# Tuning a nanobody against 5-formyltetrahydrofolate cyclo-ligase

The surface this nanobody covers on 5-formyltetrahydrofolate cyclo-ligase from Bacillaceae combines a highly charged N-terminal helix with neighbouring loops rich in aromatic residues and glycine. CDR1 meets the helix, while CDR3 reaches across both regions.

Target sequence: MVTKRDIRDEVSGKLESMSDEEWRGWSKEIAKHLISSSLWKRAEVLALTISRGKEVDTYFLIETAWKQGKKVVVPRTNFKNREMAFYELTSFDQLEDGPYNLKEPNLRRCSAIDPKKIELVIVPGLAFDKNGSRLGFGGGFYDRFLPQTKAQRIALAFPCQIVPLVPTEPHDCLIDHIINPDGFLS

Starting nanobody: EVQLVESGGGVVQPGRSLRLSCAASGFTISKRSMHWVRQAPGKGLEWIGNIQVDGSTDYNPSLKSLVTISRDDSTNTLYLQMNSLRAEDTAIYYCARFYASMLPFLEDLRNQGSWGKGTLVTVSS

Backbone model:
Amino acid sequence: MVTKRDIRDEVSGKLESMSDEEWRGWSKEIAKHLISSSLWKRAEVLALTISRGKEVDTYFLIETAWKQGKKVVVPRTNFKNREMAFYELTSFDQLEDGPYNLKEPNLRRCSAIDPKKIELVIVPGLAFDKNGSRLGFGGGFYDRFLPQTKAQRIALAFPCQIVPLVPTEPHDCLIDHIINPDGFLS
Amino acid sequence: EVQLVESGGGVVQPGRSLRLSCAASGFTISKRSMHWVRQAPGKGLEWIGNIQVDGSTDYNPSLKSLVTISRDDSTNTLYLQMNSLRAEDTAIYYCARFYASMLPFLEDLRNQGSWGKGTLVTVSS
């Protein structure tokens, strides 16, 4: 039986071995598909993460959202209580270094947003399946947050992050749409 | 099949330096992000730093000036150099393989990823 640990080990290895050229090219194709979608075009308040390492690049998406007059909100986490809140970001210089090399909004410079106002959420994860199941990095932060909003839940995934089946638990939230370099999967 | 074996621990005097080794088998360390993590008596896990596939390193800011992580690809071995050791550096030191984005969830990673059994470093006069 394929476990969460097995999937994490396999997918992590593939992500870490991805060349910079592949990472850059695939991130651009994913962004193209998202930006051209009606989901993106209709949304005025977008929640995104600040990407790190070999995650799908979100910097271009954030810049594009700003150029289009959209509101971008980004998370700040409290690891003691496993809660997170989203704050409007209008410039990357509003970010500060958080724990574990996270970039997080500076609370003195950024305003919190009501989760109900978020229309589209880019949900991070290590792996996804075609049923919309997500294997996160741990902690359950998004599974706890997503019920607070009616936003469309979008996952951005490289080819190696799409797996046949993600083992799930009863309180795991589903993803509405998955985008890979070739387009929307569901 | 995947194994990580730490060595180089022991009793060392304050102010001295120590190099820990981690011999890896069952995979190639240069193709994965590799980490050093420690646990002081009665404390939780503390991330020390990593070395990434491209050879770049990241460190816990509180330890940055005291440690250096390196690897030898020909021997598949990870190293931790520690300088100016203090009593608070007494801990069990682990090498571990896990994806860097999982770092915020370090305590959960003890049951995930690949970890060595650790090597004890005691800083004592």
């Amino acid at each position: 039986m394929v476990t969460k640990r097995d999937i994490r080990d396999e997918v992590s290895g593939k992500l870490e071995s991805m060349s910079d050229e592949e990472w850059r090219g695939w991130s651009k194709e994913i962004a193209k598909h998202l930006i051209s979608s009606s989901l993106w075009k209709r949304a005025e308040v977008l929640a995104l993460t600040i990407s790190r390492g070999k995650e799908v690049d979100t910097y271009f998406l954030i810049e594009t959202a700003w150029k289009q007059g959209k509101k971008v909100v980004v998370p700040r986490t409290n690891f003691k209580n496993r809660e997170m809140a989203f704050y409007e970001l209008t410039s990357f210089d509003q970010l500060e270094d958080g724990p574990y090399n996270l970039k997080e909004p500076n609370l003195r410079r950024c305003s919190a947003i009501d989760p109900k106002k978020i229309e589209l959420v880019i949900v991070p994860g290590l792996a996804f399946d075609k049923n919309g199941s997500r294997l996160g990095f741990g902690g359950g932060f998004y599974d706890r947050f997503l019920p607070q909003t009616k936003a469309q839940r979008i996952a951005l995934a490289f080819p190696c992050q799409i797996v046949p089946l993600v083992p799930t638990e009863p309180h795991d939230c589903l993803i509405d749409h998955i985008i890979n370099p070739d387009g929307f999967l569901s | 099949e995947v194994q990580l074996v730490e060595s180089g621990g022991g009793v060392v005097q304050p102010g001295r330096s120590l190099r820990l080794s981690c011999a890896a088998s069952g995979f190639t360390i240069s193709k994965r992000s590799m980490h050093w993590v420690r646990q002081a008596p009665g404390k939780g896990l503390e991330w020390i730093g990593n070395i990434q596939v491209d050879g770049s390193t990241d460190y816990n800011p509180s330890l940055k000036s005291l440690v250096t992580i390196s690897r030898d690809d020909s021997t598949n071995t990870l190293y931790l150099q520690m300088n100016s050791l203090r009593a608070e550096d007494t801990a069990i030191y682990y090498c571990a393989r896990f994806y860097a984005s999982m770092l915020p969830f370090l305590e959960d990673l003890r049951n995930q990823g690949s970890w060595g059994k650790g090597t004890l470093v005691t800083v004592s006069s």

All structures and binding changes here are computed, and none has been checked by experiment. Numbering runs sequentially along each chain rather than following an antibody scheme. Mutations are always in the binder, and each mutant is compared with its parent, the best design up to that point.

## The CDR2 edge and the base of CDR3

D58N is predicted to leave the complex about as stable as before. In CDR2, D58 only grazes target N101, whereas asparagine hydrogen-bonds to it. The pose also shifts: among other changes, binder W47 gains contact with target Y100 while binder L103 loses it. Gains and losses may cancel, and the parent stays.

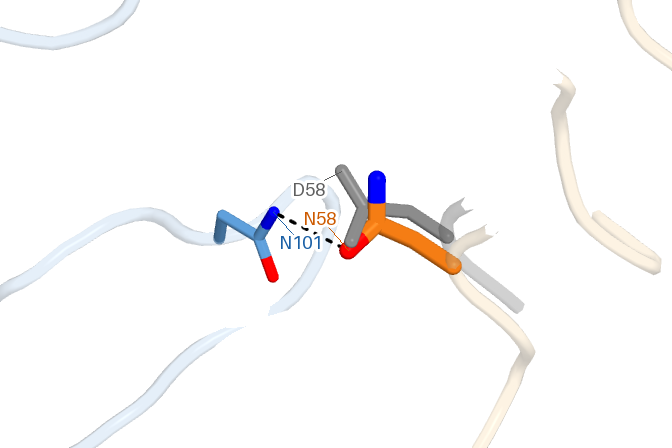
D58N beside target N101, with the old side chain gray, the new one orange and the target's residues blue. Each close-up shows one of several predicted models, with close polar atoms joined by dashes; some don't hold up in repeat predictions, and the text doesn't count them.

With G113Y, expect the target to be held more weakly. This CDR3 glycine makes a backbone hydrogen bond to target R5, and the mutant cannot be placed reliably. A bulky ring may fit poorly beside the helix. It is not kept.

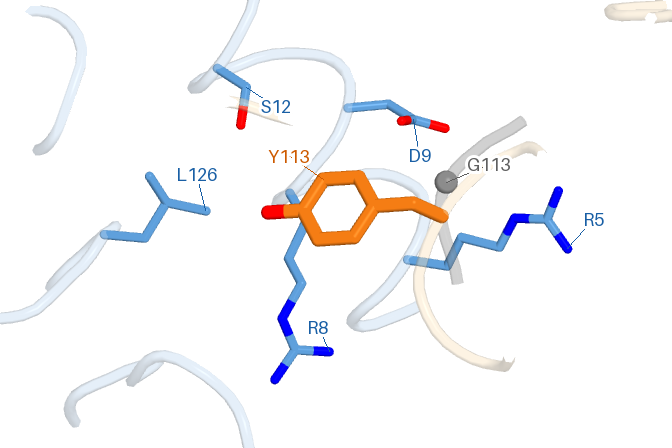
G113Y with target R5, R8, D9, S12 and L126.

The predicted affinity of D58K roughly equals the parent's. Lysine, like aspartate, only brushes target N101. Since even a charge reversal makes little difference, this position probably contributes little, and D58 stays.

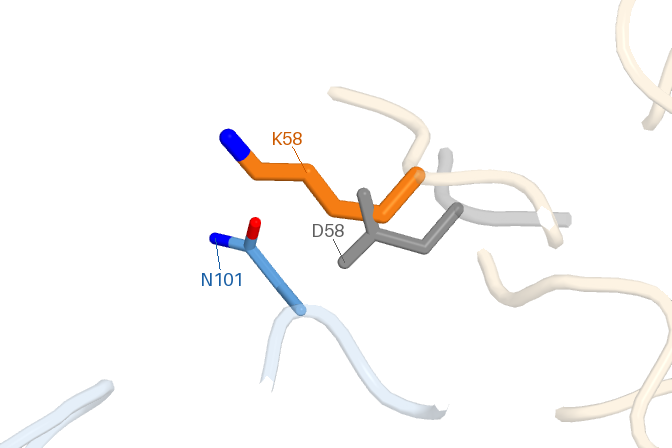
D58K next to target N101.

## The CDR3 tip and the acidic face of the helix

P104Y destabilizes the modelled complex and is dropped. At the CDR3 tip, proline rests against target F79 and Y100. Tyrosine keeps F79 but trades Y100 for target L102, while binder W47 picks up Y100. Proline's compact, rigid ring may shape the loop better for this aromatic patch.

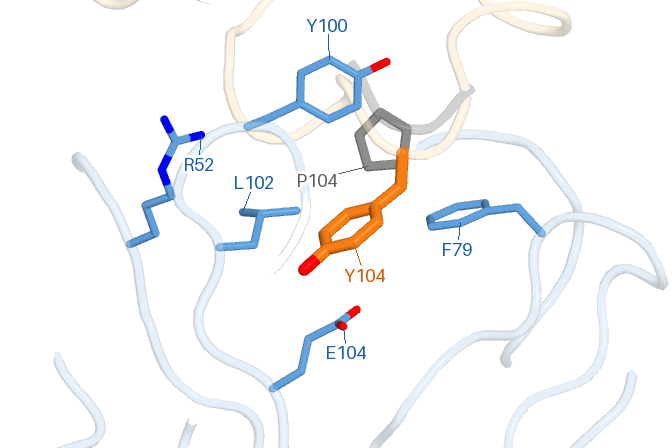
P104Y among target R52, F79, Y100 and L102.

Adopt R97N and the predicted hold on the target becomes far weaker. In CDR3, R97 forms a salt bridge with target D9. Asparagine is shorter and neutral, so it presumably cannot replace that link, and no dependable pose emerges. Arginine stays.

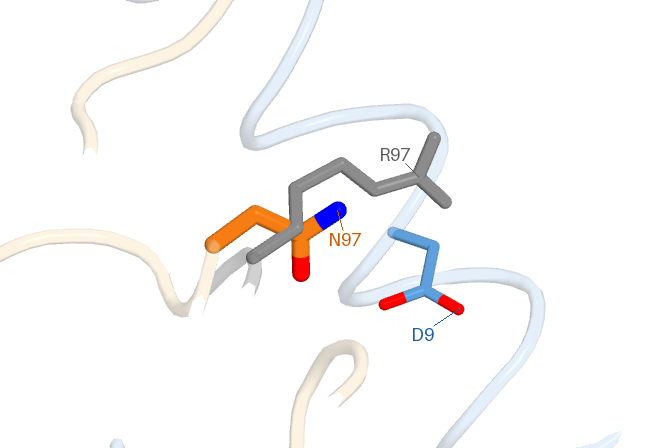
R97N beside target D9.

The computed affinity of R32E trails the parent's by a wide margin. This CDR1 arginine lies against target G13 and pairs with target E16. The mutant's placement is uncertain, but glutamate would likely turn that attraction into repulsion. It is discarded.

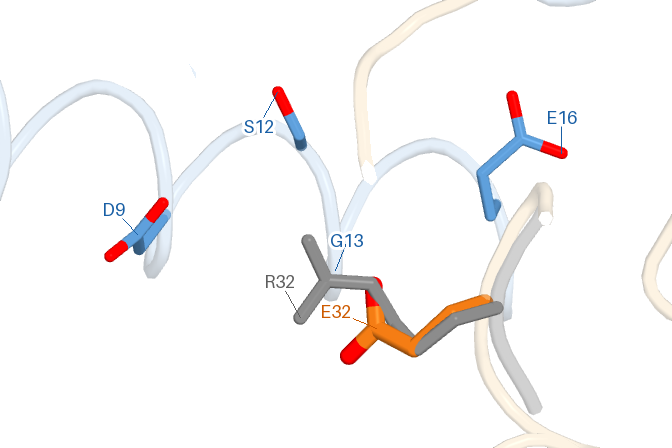
R32E with target D9, S12, G13 and E16.

## CDR3 across the target's loops

Together, S101G, D108S and S114G are predicted to destabilize the complex greatly. In the parent, which is retained, S101 hydrogen-bonds to target E55 and touches F137, D108 bridges to target R82, and S114 skims target R5. The mutant has no trustworthy pose. Lost polar links and a floppier CDR3 are both plausible causes, but no single mutation can be blamed.

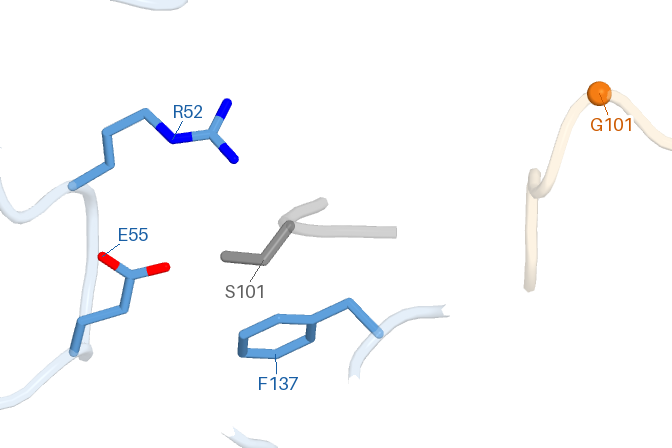
S101G laid onto the parent's pose, with target R52, E55 and F137.

With L103Y, the target is expected to be held about equally tightly. Leucine contacts target Y100, whereas tyrosine meets target L102 in a shifted pose. CDR1 gains hydrogen bonds to target S12 and E16, but binder F105 loses target F137 and G138. It looks like an even trade, and leucine stays.

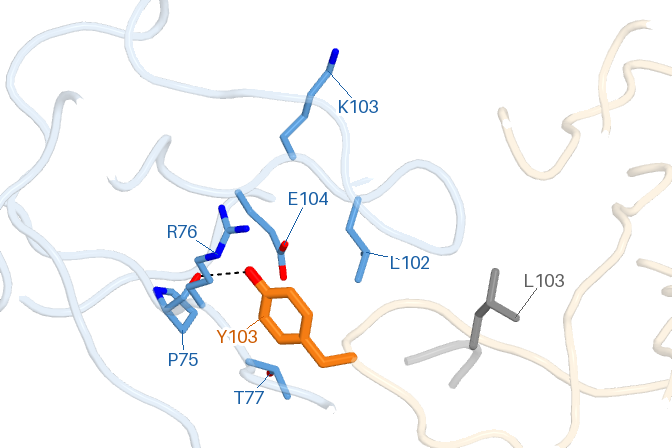
L103Y with the old binder laid onto the new pose, near target P75, R76, T77 and L102.

The predicted affinity of the Y99T, M102Y and D108L mutant falls below the parent's. Binder Y99 nestles among target S12, L15, E16, L126 and F137, and binder M102 touches target R8, L126 and F137. Shrinking one and enlarging the other may spoil this packing, while leucine at 108 cannot form the bridge to target R82. Without a reliable pose this remains conjecture, and the set is dropped.

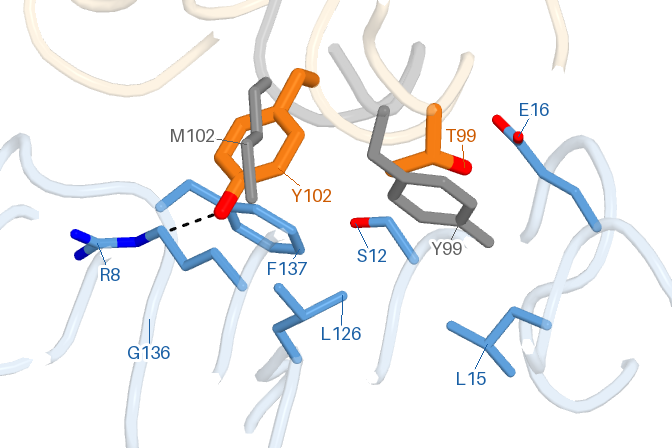
Y99T and M102Y with target R8, S12, L15, E16, L126 and F137.

Combining R32K, S33A and L103W sharply destabilizes the modelled complex, so none is kept. Binder R32 and S33 both engage target E16, the latter through a backbone hydrogen bond, and binder L103 leans on target Y100. Lysine may not reproduce arginine's geometry, or tryptophan may be too large. The pose is unresolved and the effects cannot be separated.

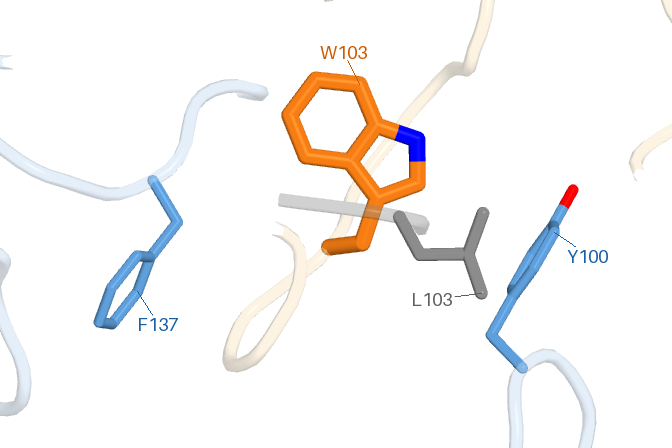
L103W laid onto the parent's pose, with target Y100 and F137.

Take L103N alone and the predicted grip is much weaker. Leucine's contact with target Y100 gives way to no clear binding mode, and the parent stands. Since tyrosine is tolerated here, the position probably needs a sizeable nonpolar surface, which asparagine lacks.

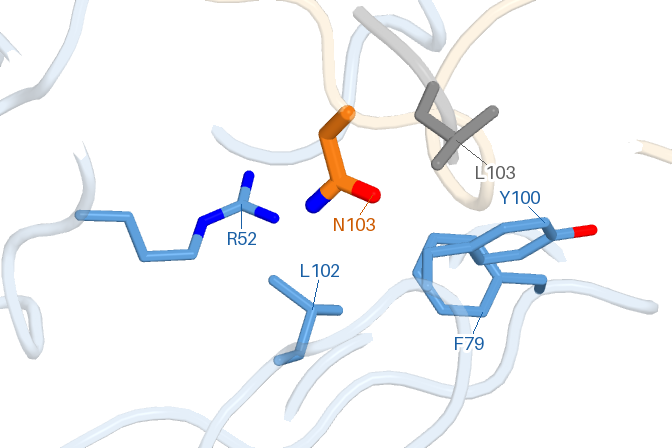
L103N laid onto the parent's pose, with target R52, F79, Y100 and L102.

## The pocket between the helix and target F137

With F98Q, Y99R and S114I, computed affinity lags far behind the parent's. Binder F98 and S114 make only glancing contact with target E16 and R5, respectively, whereas Y99 is extensively packed. Putting a charge beside target L15, L126 and F137 is a natural suspect, but the mutations come together and yield no convincing pose. All are discarded.

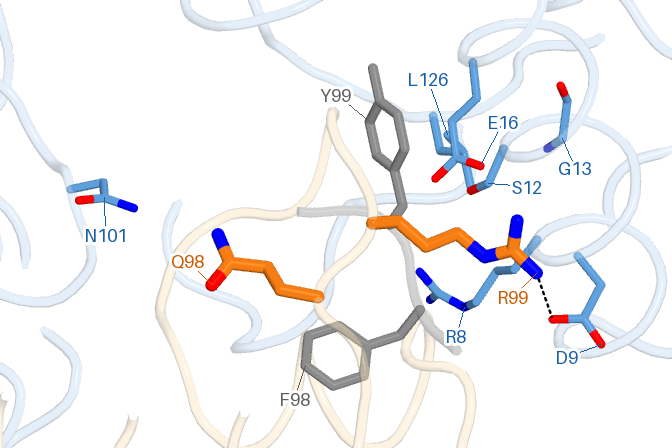
Y99R and F98Q with target R8, D9, S12, E16 and L126.

Y99F is predicted to stabilize the complex and becomes the new parent. The ring keeps target S12, L15, E16 and F137, and exchanges L126 for K54. Binder S101 gains packing against target E55, while binder Q112 loses its packing against target R8. A plausible reading is that this largely nonpolar pocket suits the ring but does not repay stripping water from a hydroxyl.

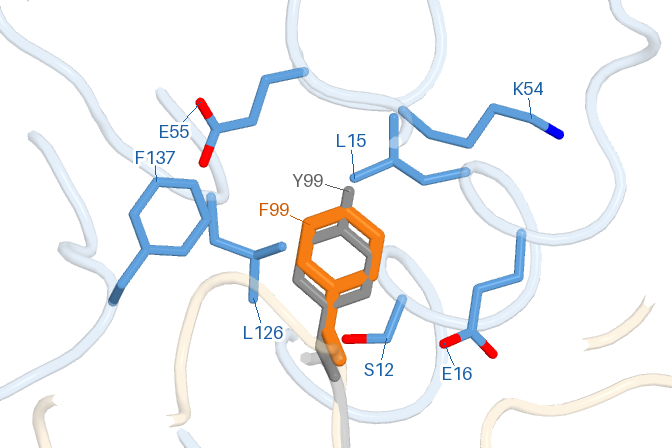
Y99F among target S12, L15, E16, K54, E55, L126 and F137.

## Along the N-terminal helix

Put R32Y into this parent and expect a far weaker hold. Arginine lies against target S12 and G13 and bridges to E16, while the tyrosine mutant cannot be positioned with confidence. Together with R32E, this suggests that the positive charge matters and bulk cannot replace it. R32 stays.

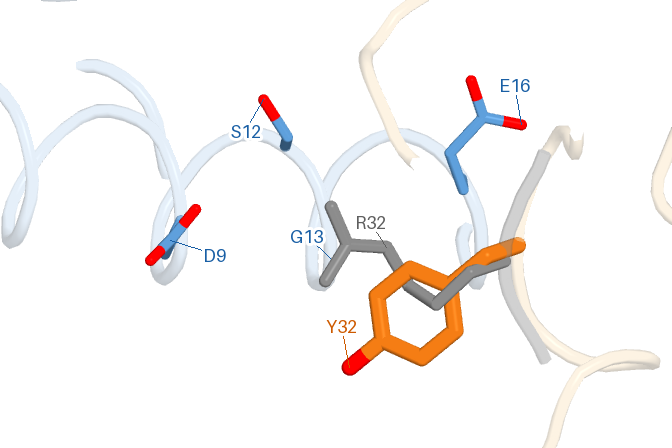
R32Y with target D9, S12, G13 and E16.

The predicted affinity of G113E exceeds the parent's, and it is carried forward. The contacts do not explain this: the backbone hydrogen bond to target R5 disappears, and glutamate sits near the like-charged target D9. Longer-range attraction to target R5 and R8, which tyrosine could not offer, may outweigh those costs.

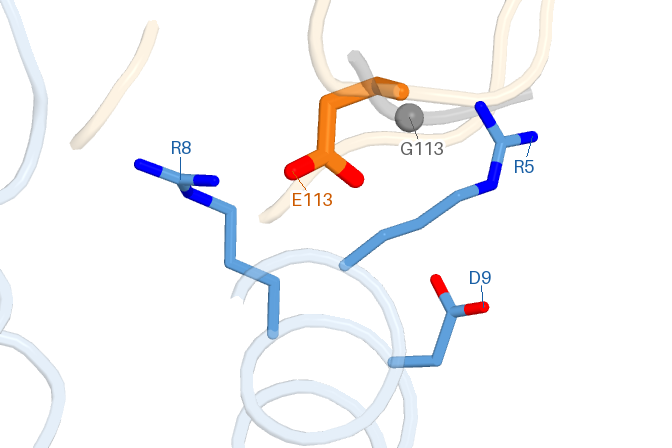
G113E beside target R5, R8 and D9.

S33D, N111R and Q112D together stabilize the modelled complex greatly, and all are kept. At 112, a hydrogen bond to target R8 becomes a salt bridge. Binder D33 retains the backbone hydrogen bond to target E16 and now packs against it, despite their shared charge. Binder R111 approaches the likewise positive target R82, where asparagine had no lasting contact. Elsewhere, F99 gains target L126 and E113 settles against target R5. The new salt bridge is an appealing explanation, but no mutant isolates it.

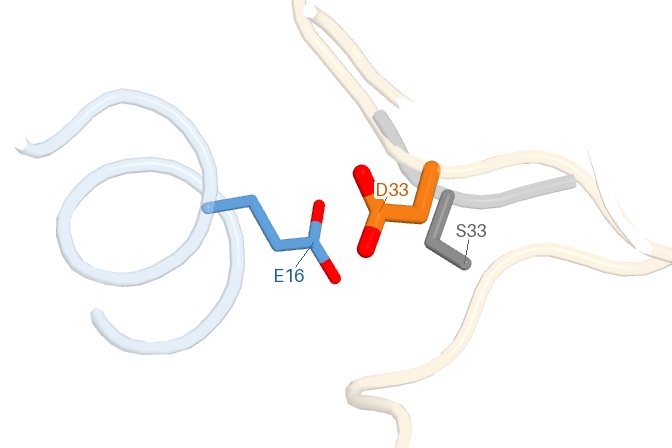
S33D next to target E16.

Revert with F99Y and the target is predicted to be held more weakly. Tyrosine keeps the same packing partners and adds hydrogen bonds to the backbone of target K54 and E55, while binder E113 is no longer close to target D9. Those contacts look favorable and do not account for the loss. The cost of burying the hydroxyl may again be responsible, and F99 stays.

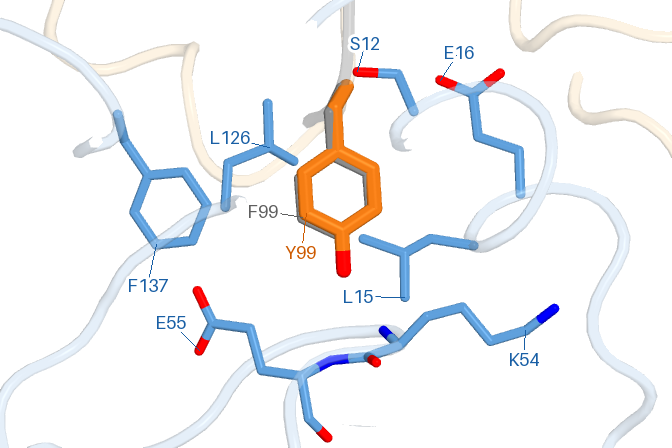
F99Y among target S12, L15, E16, K54, E55, L126 and F137.

## The whole interface

The best design carries S33D, Y99F, N111R, Q112D and G113E. It has a confidently modelled interface and is predicted to bind far better than the starting nanobody.

Final sequence: EVQLVESGGGVVQPGRSLRLSCAASGFTISKRDMHWVRQAPGKGLEWIGNIQVDGSTDYNPSLKSLVTISRDDSTNTLYLQMNSLRAEDTAIYYCARFFASMLPFLEDLRRDESWGKGTLVTVSS

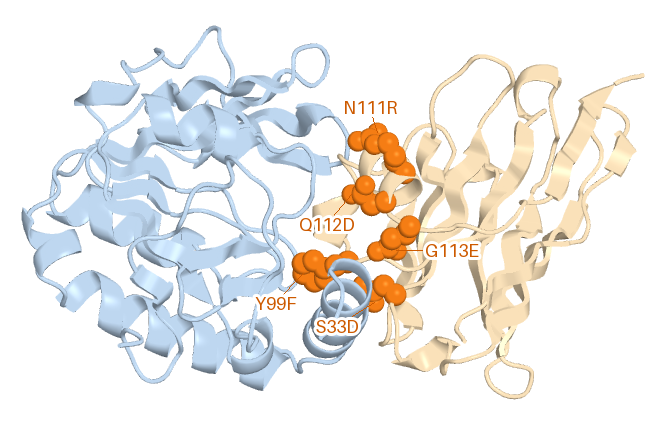
The final complex, with the target pale blue, the binder pale orange and side chains that differ from the start as orange spheres.

The predictions favor a binder that matches the helix's charges: arginines at 32 and 97 for target E16 and D9, and acidic residues at 112 and 113, both of which bridge to target R8 in the final model. D33, R111 and D112 are supported only as a group.

In the middle of CDR3, they favor phenylalanine at 99, leucine or tyrosine at 103 and proline at 104. Binder S101, M102 and D108 look worth keeping, though they are changed only in combinations. So does the untested F105, which covers target F79, F137 to G139, and F141. Binder position 58 appears permissive.

The predictions argue against replacing either helix-facing arginine, putting tyrosine at 99, 104 or 113, or placing a small polar residue at 103. An extra hydrogen bond alone is no reason to expect tighter binding on this surface.